# Reshaping a minibinder's interface with a fungal FAS1 domain

The starting design was a 72-residue minibinder that set three helices against the FAS1 domain of aurofusarin biosynthesis cluster protein S from Gibberella zeae.

Target sequence: PNSTAHALRTRPELSKLRRGLEATKLSESIYDTNAHVSQTIFAPTNAAFDRLGKTATKFLFSHGGRPYLRALLKYHVVANKTLFSDSYWPHGGAKLMDLSLIPNKDSHQFDLPTLHNNLTLQVESRKIHKKWHLNVLKDQVAEGKSHDSIPVSMPDVILMDGVMHFIDSIL

Starting binder sequence: SVETFELTEPELSLFRVLVKSYPSPEAFLASIERYARNAAKEIEREPDEGLEENLILARSLVESYRKEYLGQ

Co-folded model of the target and the binder:
């Protein structure tokens, strides 16, 4: 499997993410395999930035926007936990939760602490037609429920130091 | 009166993620207001179309904060 750094350098659909990680200096920890046991990255593709729009993207990549881009990108990264679509290692590689071995449960929800002050992402793994799918759940709205989610467009991109899941929207 | 615009749905989503990424909504407001003041000052020294666009976005984020957290 490729390293995180190699995947970011070689996949053209991640070029804005790579530029952002480098401009904000997050690459210094995220590319360093000694800085984490593993990591789970919900990687916004260039399509995710295109959906965000030119005005907001230009702001985030400006010099003055860098602190906001850094905060945003940290929210997409979960250190020292590995979540595949069908399995979870909450302590790096120490304990496996193989979702396929849990009978009669086709939906699992995980609260994953992100790099930004351990603010959490809610992620759902759901088995549909014998295949596991990942969705990142958005925060609840004022009415106490949320039906909004961002599907993972390319899950389970295995890395030497973790896993990457592509998303086509900014979280 | 200060020029702002209504945020698109993706921009509103960005706003909410950014607010969540700060220790409090007030911490986010303080940060973005500081950015807007500094941008306005720099534009007076040296006009820059890109920085002017960024300033308008920053002010629009402040307006969204007021609507969502202050009821204004």
């Amino acid at each position: 499997p490729n390293s995180t750094a190699h995947a970011l350098r070689t996949r053209p659909e991640l070029s804005k993410l790579r530029r952002g990680l480098e401009a904000t200096k997050l690459s210094e920890s995220i590319y360093d395999t000694n800085a984490h046991v593993s990591q789970t990255i919900f990687a916004p593709t260039n399509a995710a930035f295109d959906r965000l729009g030119k005005t907001a993207t230009k702001f985030l990549f400006s010099h003055g926007g860098r602190p906001y881009l850094r905060a945003l990108l940290k929210y997409h990264v979960v250190a020292n936990k590995t979540l595949f679509s069908d399995s979870y290692w909450p302590h790096g590689g120490a304990k496996l939760m193989d979702l396929s071995l849990i009978p009669n449960k086709d939906s699992h929800q995980f609260d994953l602490p992100t790099l930004h002050n351990n603010l959490t992402l809610q992620v759902e793994s759901r088995k549909i037609h014998k295949k596991w799918h990942l969705n990142v759940l958005k925060d609840q709205v004022a009415e106490g429920k949320s039906h909004d989610s961002i599907p993972v467009s390319m899950p389970d991109v295995i890395l030497m130091d973790g896993v990457m899941h592509f998303i086509d929207s900014i979280l | 009166s200060v020029e702002t615009f209504e945020l698109t749905e993706p921009e509103l989503s960005l706003f909410r993620v950014l607010v969540k990424s700060y220790p409090s909504p007030e911490a986010f407001l303080a940060s973005i207001e500081r950015y807007a003041r500094n941008a306005a000052k720099e534009i007076e020294r040296e006009p820059d179309e890109g920085l002017e666009e960024n300033l308008i976005l920053a002010r629009s984020l402040v307006e969204s904060y007021r609507k969502e957290y202050l009821g204004q």

Every structure and effect described here was computed rather than measured. Residues belong to the binder unless labelled as the target's.

Along helix 1, P10, L14 and V17 covered a largely nonpolar stretch including target L52, L72, Y75 and L171. S13 hydrogen-bonded to target K138, K20 formed a salt bridge with target D139, and S21 met target H116. L18, Y22, S31 and I32 surrounded target Y68, while Y35, N54 and L57 gathered around target F59, and E53 paired with target K58.

Each mutant was built on the best design so far, called the template, and compared with it.

## Helices 1 and 3 and the target's nonpolar surface

V17S/N54D left the binder's predicted hold on the target far looser. V17 had rested against target Y75 and L171, and N54 had touched target F59 and hydrogen-bonded to target S62. The mutant could not be placed reliably, so the effects of losing nonpolar surface and adding a charge could not be traced.

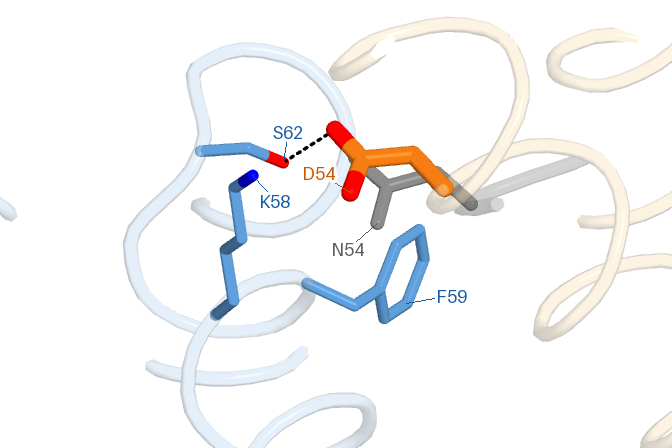
N54D near target K58, F59 and S62, with the old side chain gray, the new one orange and target residues blue. Throughout, dashed lines are the polar contacts of just the one model drawn; the text counts only contacts that most of the models share.

For L51D/N54D, the computed verdict was strongly detrimental. L51 had made no lasting target contact, and no dependable binding mode emerged. Two new carboxylates near E53 may have destabilized helix 3, but the contacts offered no explanation.

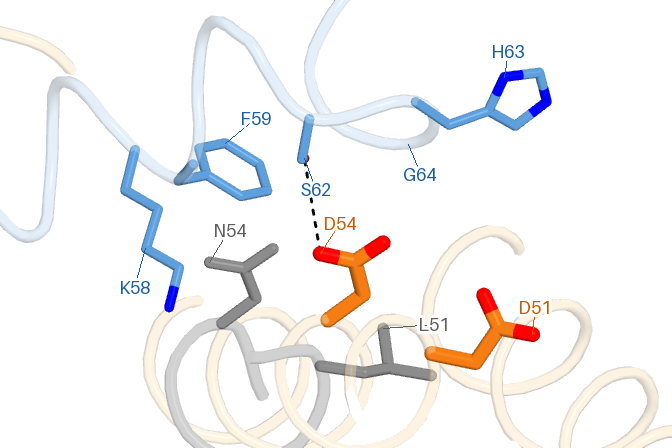
L51D and N54D with target K58, F59, S62 and H63.

With P10D/K20M in place, the binder was predicted to underperform the template badly. D10 lay against target L52 and G53 instead of R51 and L52, and M20 traded the salt bridge for contact with target Q140 and V141. The binder shifted, gaining some contacts but separating L14, V17 and S21 from target L72, Y75 and H116, respectively. Unseating helix 1 probably outweighed the gains.

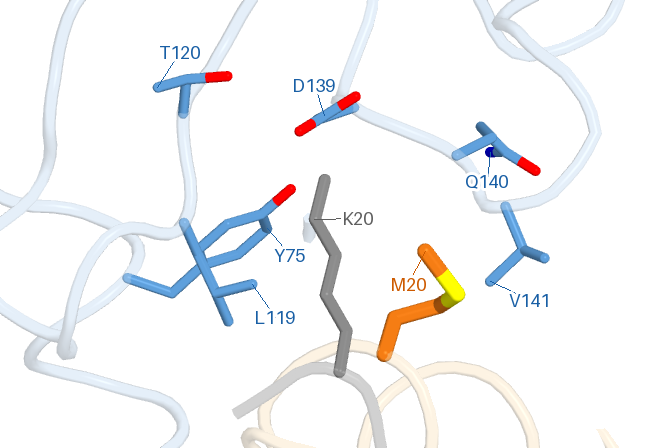
K20M among target Y75, L119, D139, Q140 and V141.

The S13D/I32Y replacements severely compromised modelled affinity. S13 had bonded to target K138, and I32 in helix 2 had nestled against target Y68. A tyrosine may have been too bulky there, although the mutant's placement was too uncertain to tell.

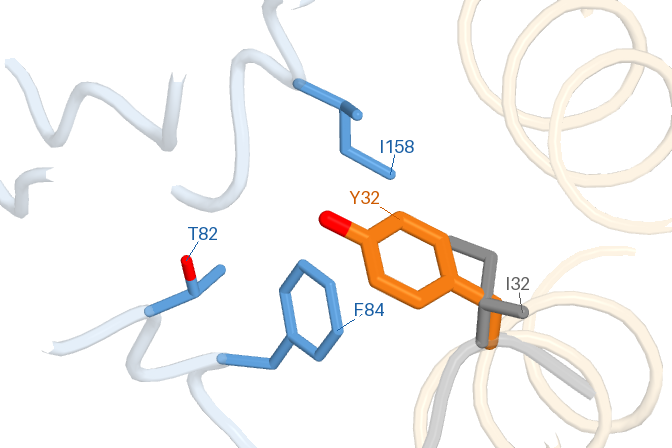
I32Y with target T82, F84 and I158, the old binder laid onto the new pose.

The S21H/L57H change greatly hurt predicted binding. S21 had made a backbone hydrogen bond with target H116, and L57 had covered target T55, A56 and F59. No trustworthy complex resulted; histidine could have crowded the first site or been too polar for the second.

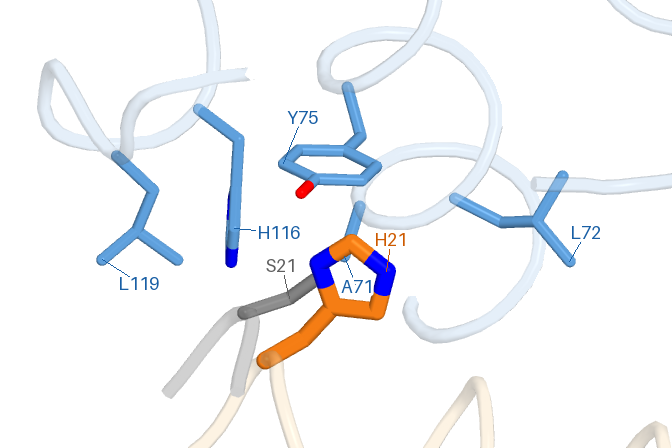
S21H near target Y75, H116 and L119.

V17F/N54D was expected to improve binding, and this mutant became the template. Where valine had touched target Y75 and L171, the larger F17 reached target A71, L72 and Y75. D54 stayed against target F59 and exchanged the hydrogen bond to target S62 for a salt bridge with target K58. G50 also gained a backbone hydrogen bond to that lysine, and I32 reached target F59. Only position 17 distinguished this mutant from V17S/N54D, so phenylalanine suited this background far better than serine, probably by burying more nonpolar surface.

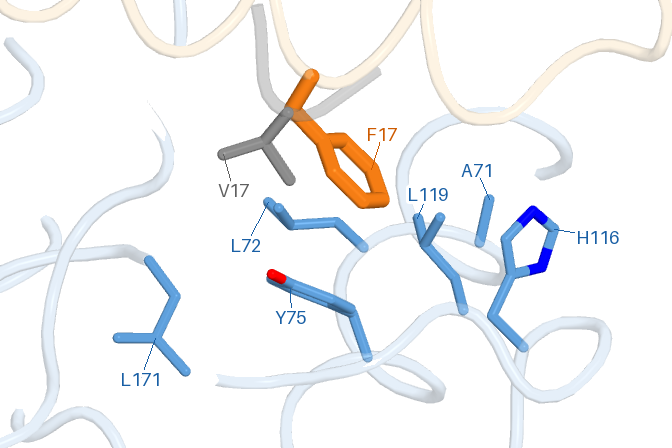
V17F among target A71, L72, Y75 and L171.

## Around target Y75, H116 and L171

K20R/G50E left the modelled hold much looser than the template's. K20 had been lying against target L119, whereas R20 paired with target D139. E50 touched target K58, but that lysine lost both its backbone hydrogen bond with position 50 and its salt bridge with D54. Contacts from helix 2 were lost too, so the damage may have arisen well away from the arginine.

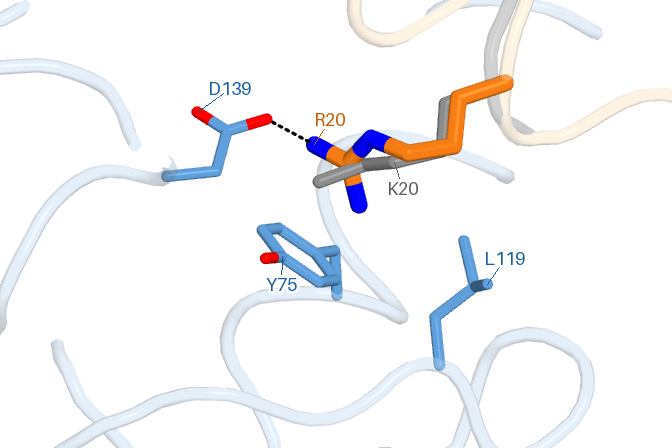
K20R with target Y75, L119 and D139.

The computed verdict on F17I/I32V was heavily detrimental. Both side chains shrank, one where it had met target A71, L72 and Y75, the other beside target F59 and Y68. Underfilling two nonpolar patches was a plausible cause, though no reliable arrangement was found.

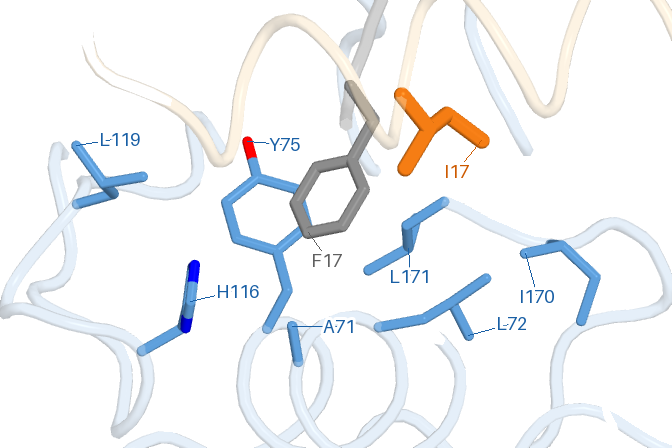
F17I among target A71, L72, Y75 and L171.

Carrying S21Q/A58L, the binder fell far short of the template in the prediction. S21 had fitted against target H116, and A58 in helix 3 had only grazed target F59. The mutant found no convincing position, perhaps because one or both sites lacked room for a longer side chain.

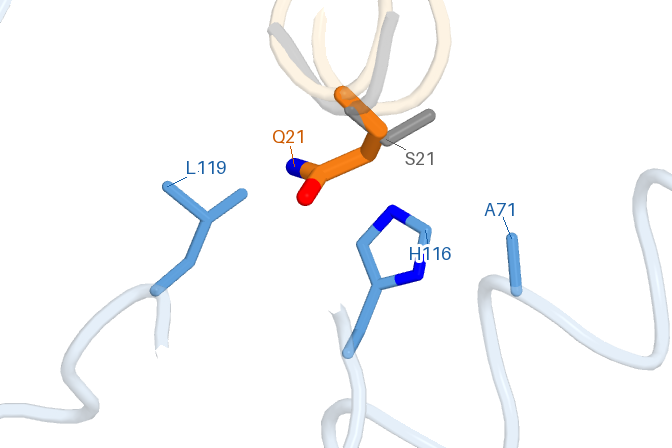
S21Q near target A71, H116 and L119.

The F17S/K20R replacements boosted predicted affinity and were carried forward. S17 gave up the ring's nonpolar contacts for hydrogen bonds to target K138 and the backbone of target L171. R20 kept lysine's contact with target L119, lay against target Y75 and bonded to the same backbone. L14 and I32 lost touch with target L52 and F59, respectively.

This new template differed from the poorly rated V17S/N54D only by K20R, which isolated arginine's value alongside S17. The small serine may have opened room for the guanidinium group to reach the target backbone, which it had not done beside F17.

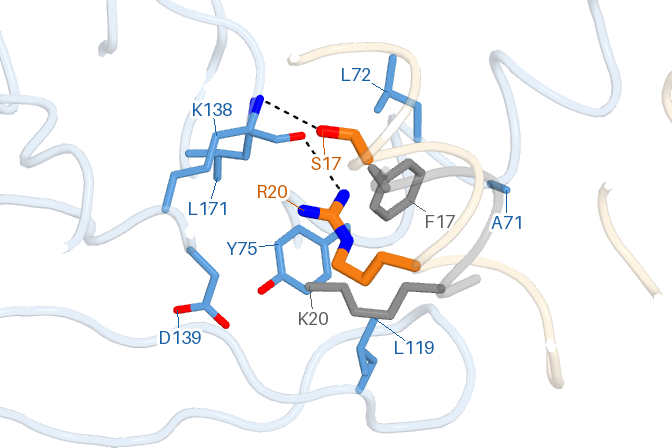
F17S and K20R among target Y75, L119, K138 and L171.

The R20Y/S21H change sharply hurt computed binding. Two rings replaced the residues that had engaged target Y75, L119, L171 and H116, and the binder's location became uncertain. Tyrosine probably could not reproduce arginine's bonding geometry, and position 21 had again been enlarged.

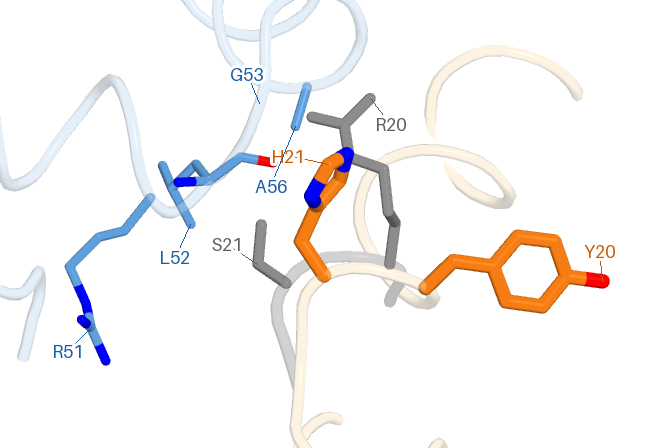
R20Y and S21H with target R51, L52, G53 and A56, the old binder laid onto the new pose.

F5I/R20F was predicted to impair binding severely. F5, in a loop, had merely brushed target T55, making the loss of R20 the likelier cause. No credible complex was available to confirm this, but a phenylalanine side chain cannot donate a hydrogen bond to the backbone of target L171.

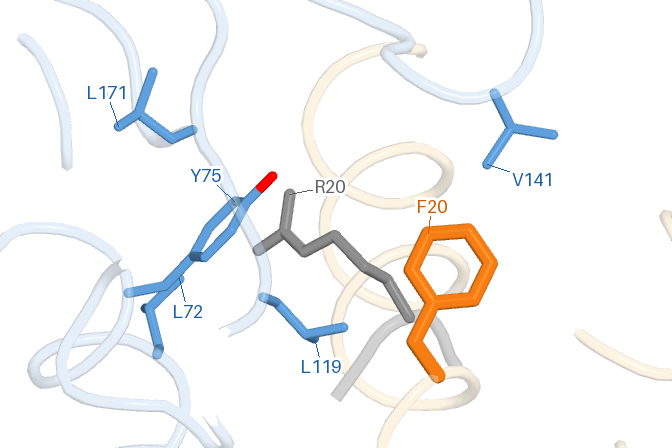
R20F near target Y75, L119, V141 and L171.

E11M/R20V left the expected grip far looser, with no settled binding mode. E11 in helix 1 had only skimmed target L52, T55 and A56. Valine lacked both the reach and the polar tip with which R20 had engaged target Y75, L119 and L171.

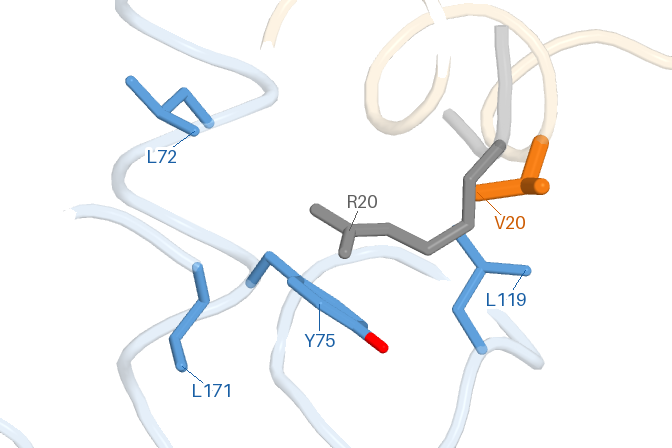
R20V with target L72, Y75, L119 and L171.

For R20V/E53Y, the modelled verdict was also strongly detrimental. Besides removing the arginine, it took away the helix 3 charge that had paired with target K58. The binder could not be positioned with any certainty, plausibly because two polar anchors went together.

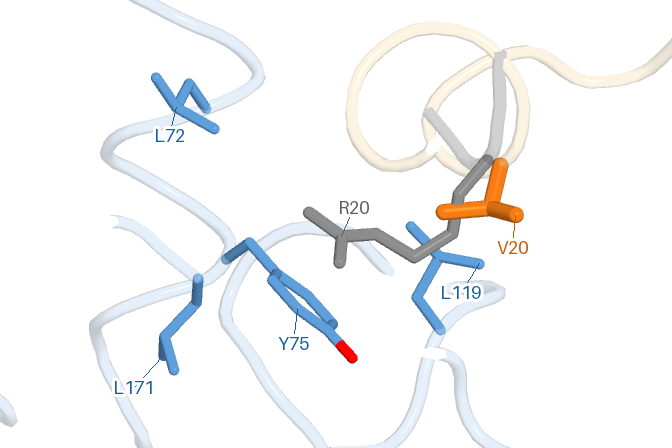
R20V beside target L72, Y75, L119 and L171.

## Helices 2 and 3 and target K58, F59 and Y68

With I32L/L57M in place, the binder was predicted to underperform the template. L32 preserved the contacts with target Y68, and M57 added target A56 to leucine's partners, target T55 and F59. R20 left target L119, while R16 gained a salt bridge with target E143. These contacts did not readily explain the decline.

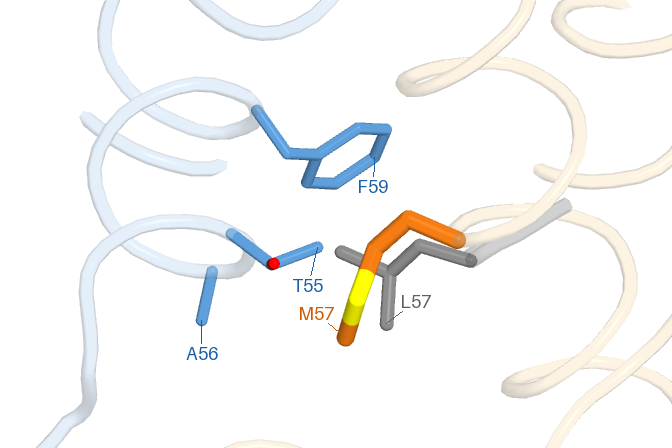
L57M against target T55, A56 and F59.

The A36V/L57F replacements raised computed affinity and entered the template. F57 spanned target T55, A56 and F59, and L14 regained target L52. Methionine had reached the same three residues, so any advantage at 57 may have come from the rigid aromatic ring. Position 36 in helix 2 had no persistent target contact before or after, but an effect within the binder could not be excluded.

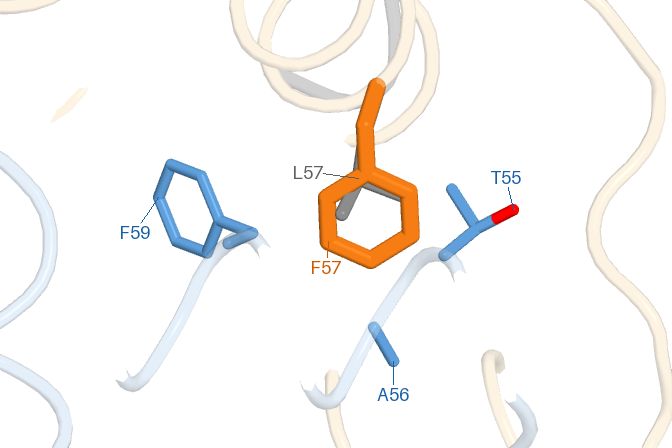
L57F against target T55, A56 and F59.

R20I/G50Q loosened the predicted hold. I20 touched target L119 in place of arginine's contacts with target Y75 and L171. Q50 leaned on target K58 without glycine's backbone hydrogen bond, and both E53 and D54 lost their salt bridges to that lysine. New bonds from S13 and R16 to target Q140 apparently did not compensate.

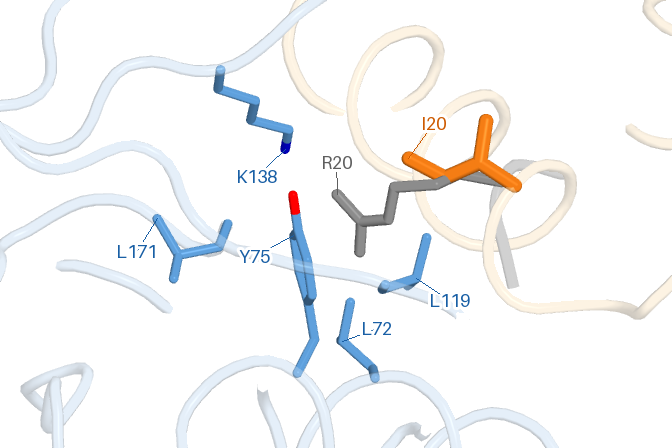
R20I near target Y75, L119, K138 and L171.

The computed verdict on Y22F/D54H was essentially neutral, and the template was kept. In the loop, F22 met target Y68 as tyrosine had, suggesting that the hydroxyl was dispensable. H54 lost the salt bridge but lay against target K58, F59 and S62. That broader contact, with a new bond from S13 to target Q140, may have offset this loss and others along helix 1.

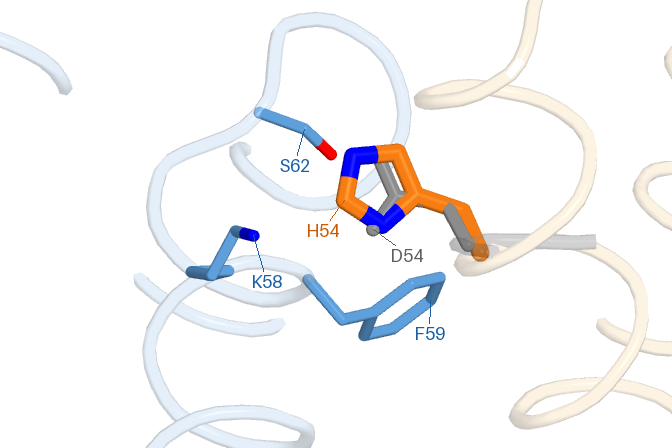
D54H with target K58, F59 and S62.

Bearing L29Y/K67R, the binder was expected to bind less well than the template. Neither position 29 in helix 2 nor 67 in helix 3 held steady contact with the target, before or after. R20 nevertheless moved from the backbone of target L171 to hydrogen-bond with target Y75 and T120, and S21 no longer nestled against target H116. Any link to the replacements was presumably indirect.

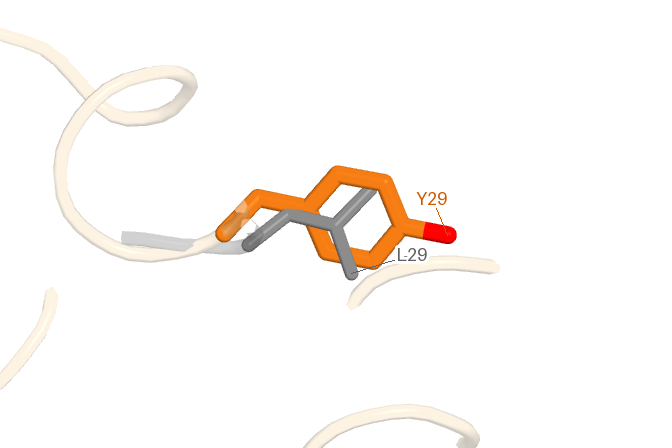
L29Y, with no target residue close enough to be drawn.

## The interface as a whole

The best design was the A36V/L57F mutant, which carried V17S/K20R/A36V/N54D/L57F relative to the start. It was predicted to bind far better than the starting design, with a confidently modelled interface.

Final binder sequence: SVETFELTEPELSLFRSLVRSYPSPEAFLASIERYVRNAAKEIEREPDEGLEEDLIFARSLVESYRKEYLGQ

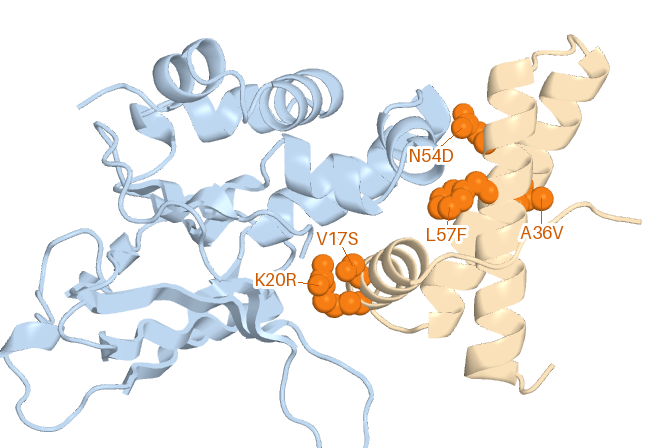
The final complex, with the target pale blue, the binder pale orange and side chains that differ from the start as orange spheres.

On helix 1, the predictions favored a small hydrogen-bonding serine at 17 paired with arginine at 20, together engaging target Y75, K138 and the backbone of target L171. The choices were coupled: with lysine at 20, position 17 fared far better as phenylalanine. The best design also kept nonpolar P10 and L14 against target L52, and small serines at 13 and 21 beside target K138 and H116.

Around target Y68, it retained nonpolar or aromatic L18, Y22, F28 and I32, with S31 supplying hydrogen bonds. Around target F59, the favored arrangement had aromatic rings at 35 and 57, the latter tested only together with V36. Target K58 was held by G50 and acidic residues at 53 and 54, although histidine at 54 was tolerated alongside Y22F.

The predictions disfavored mutants that put nonpolar or aromatic residues at 20, enlarged S21, gave position 50 a long side chain or displaced helix 1. Because replacements came in pairs, these warnings were firmest where they recurred with different partners, at positions 20, 21 and 50.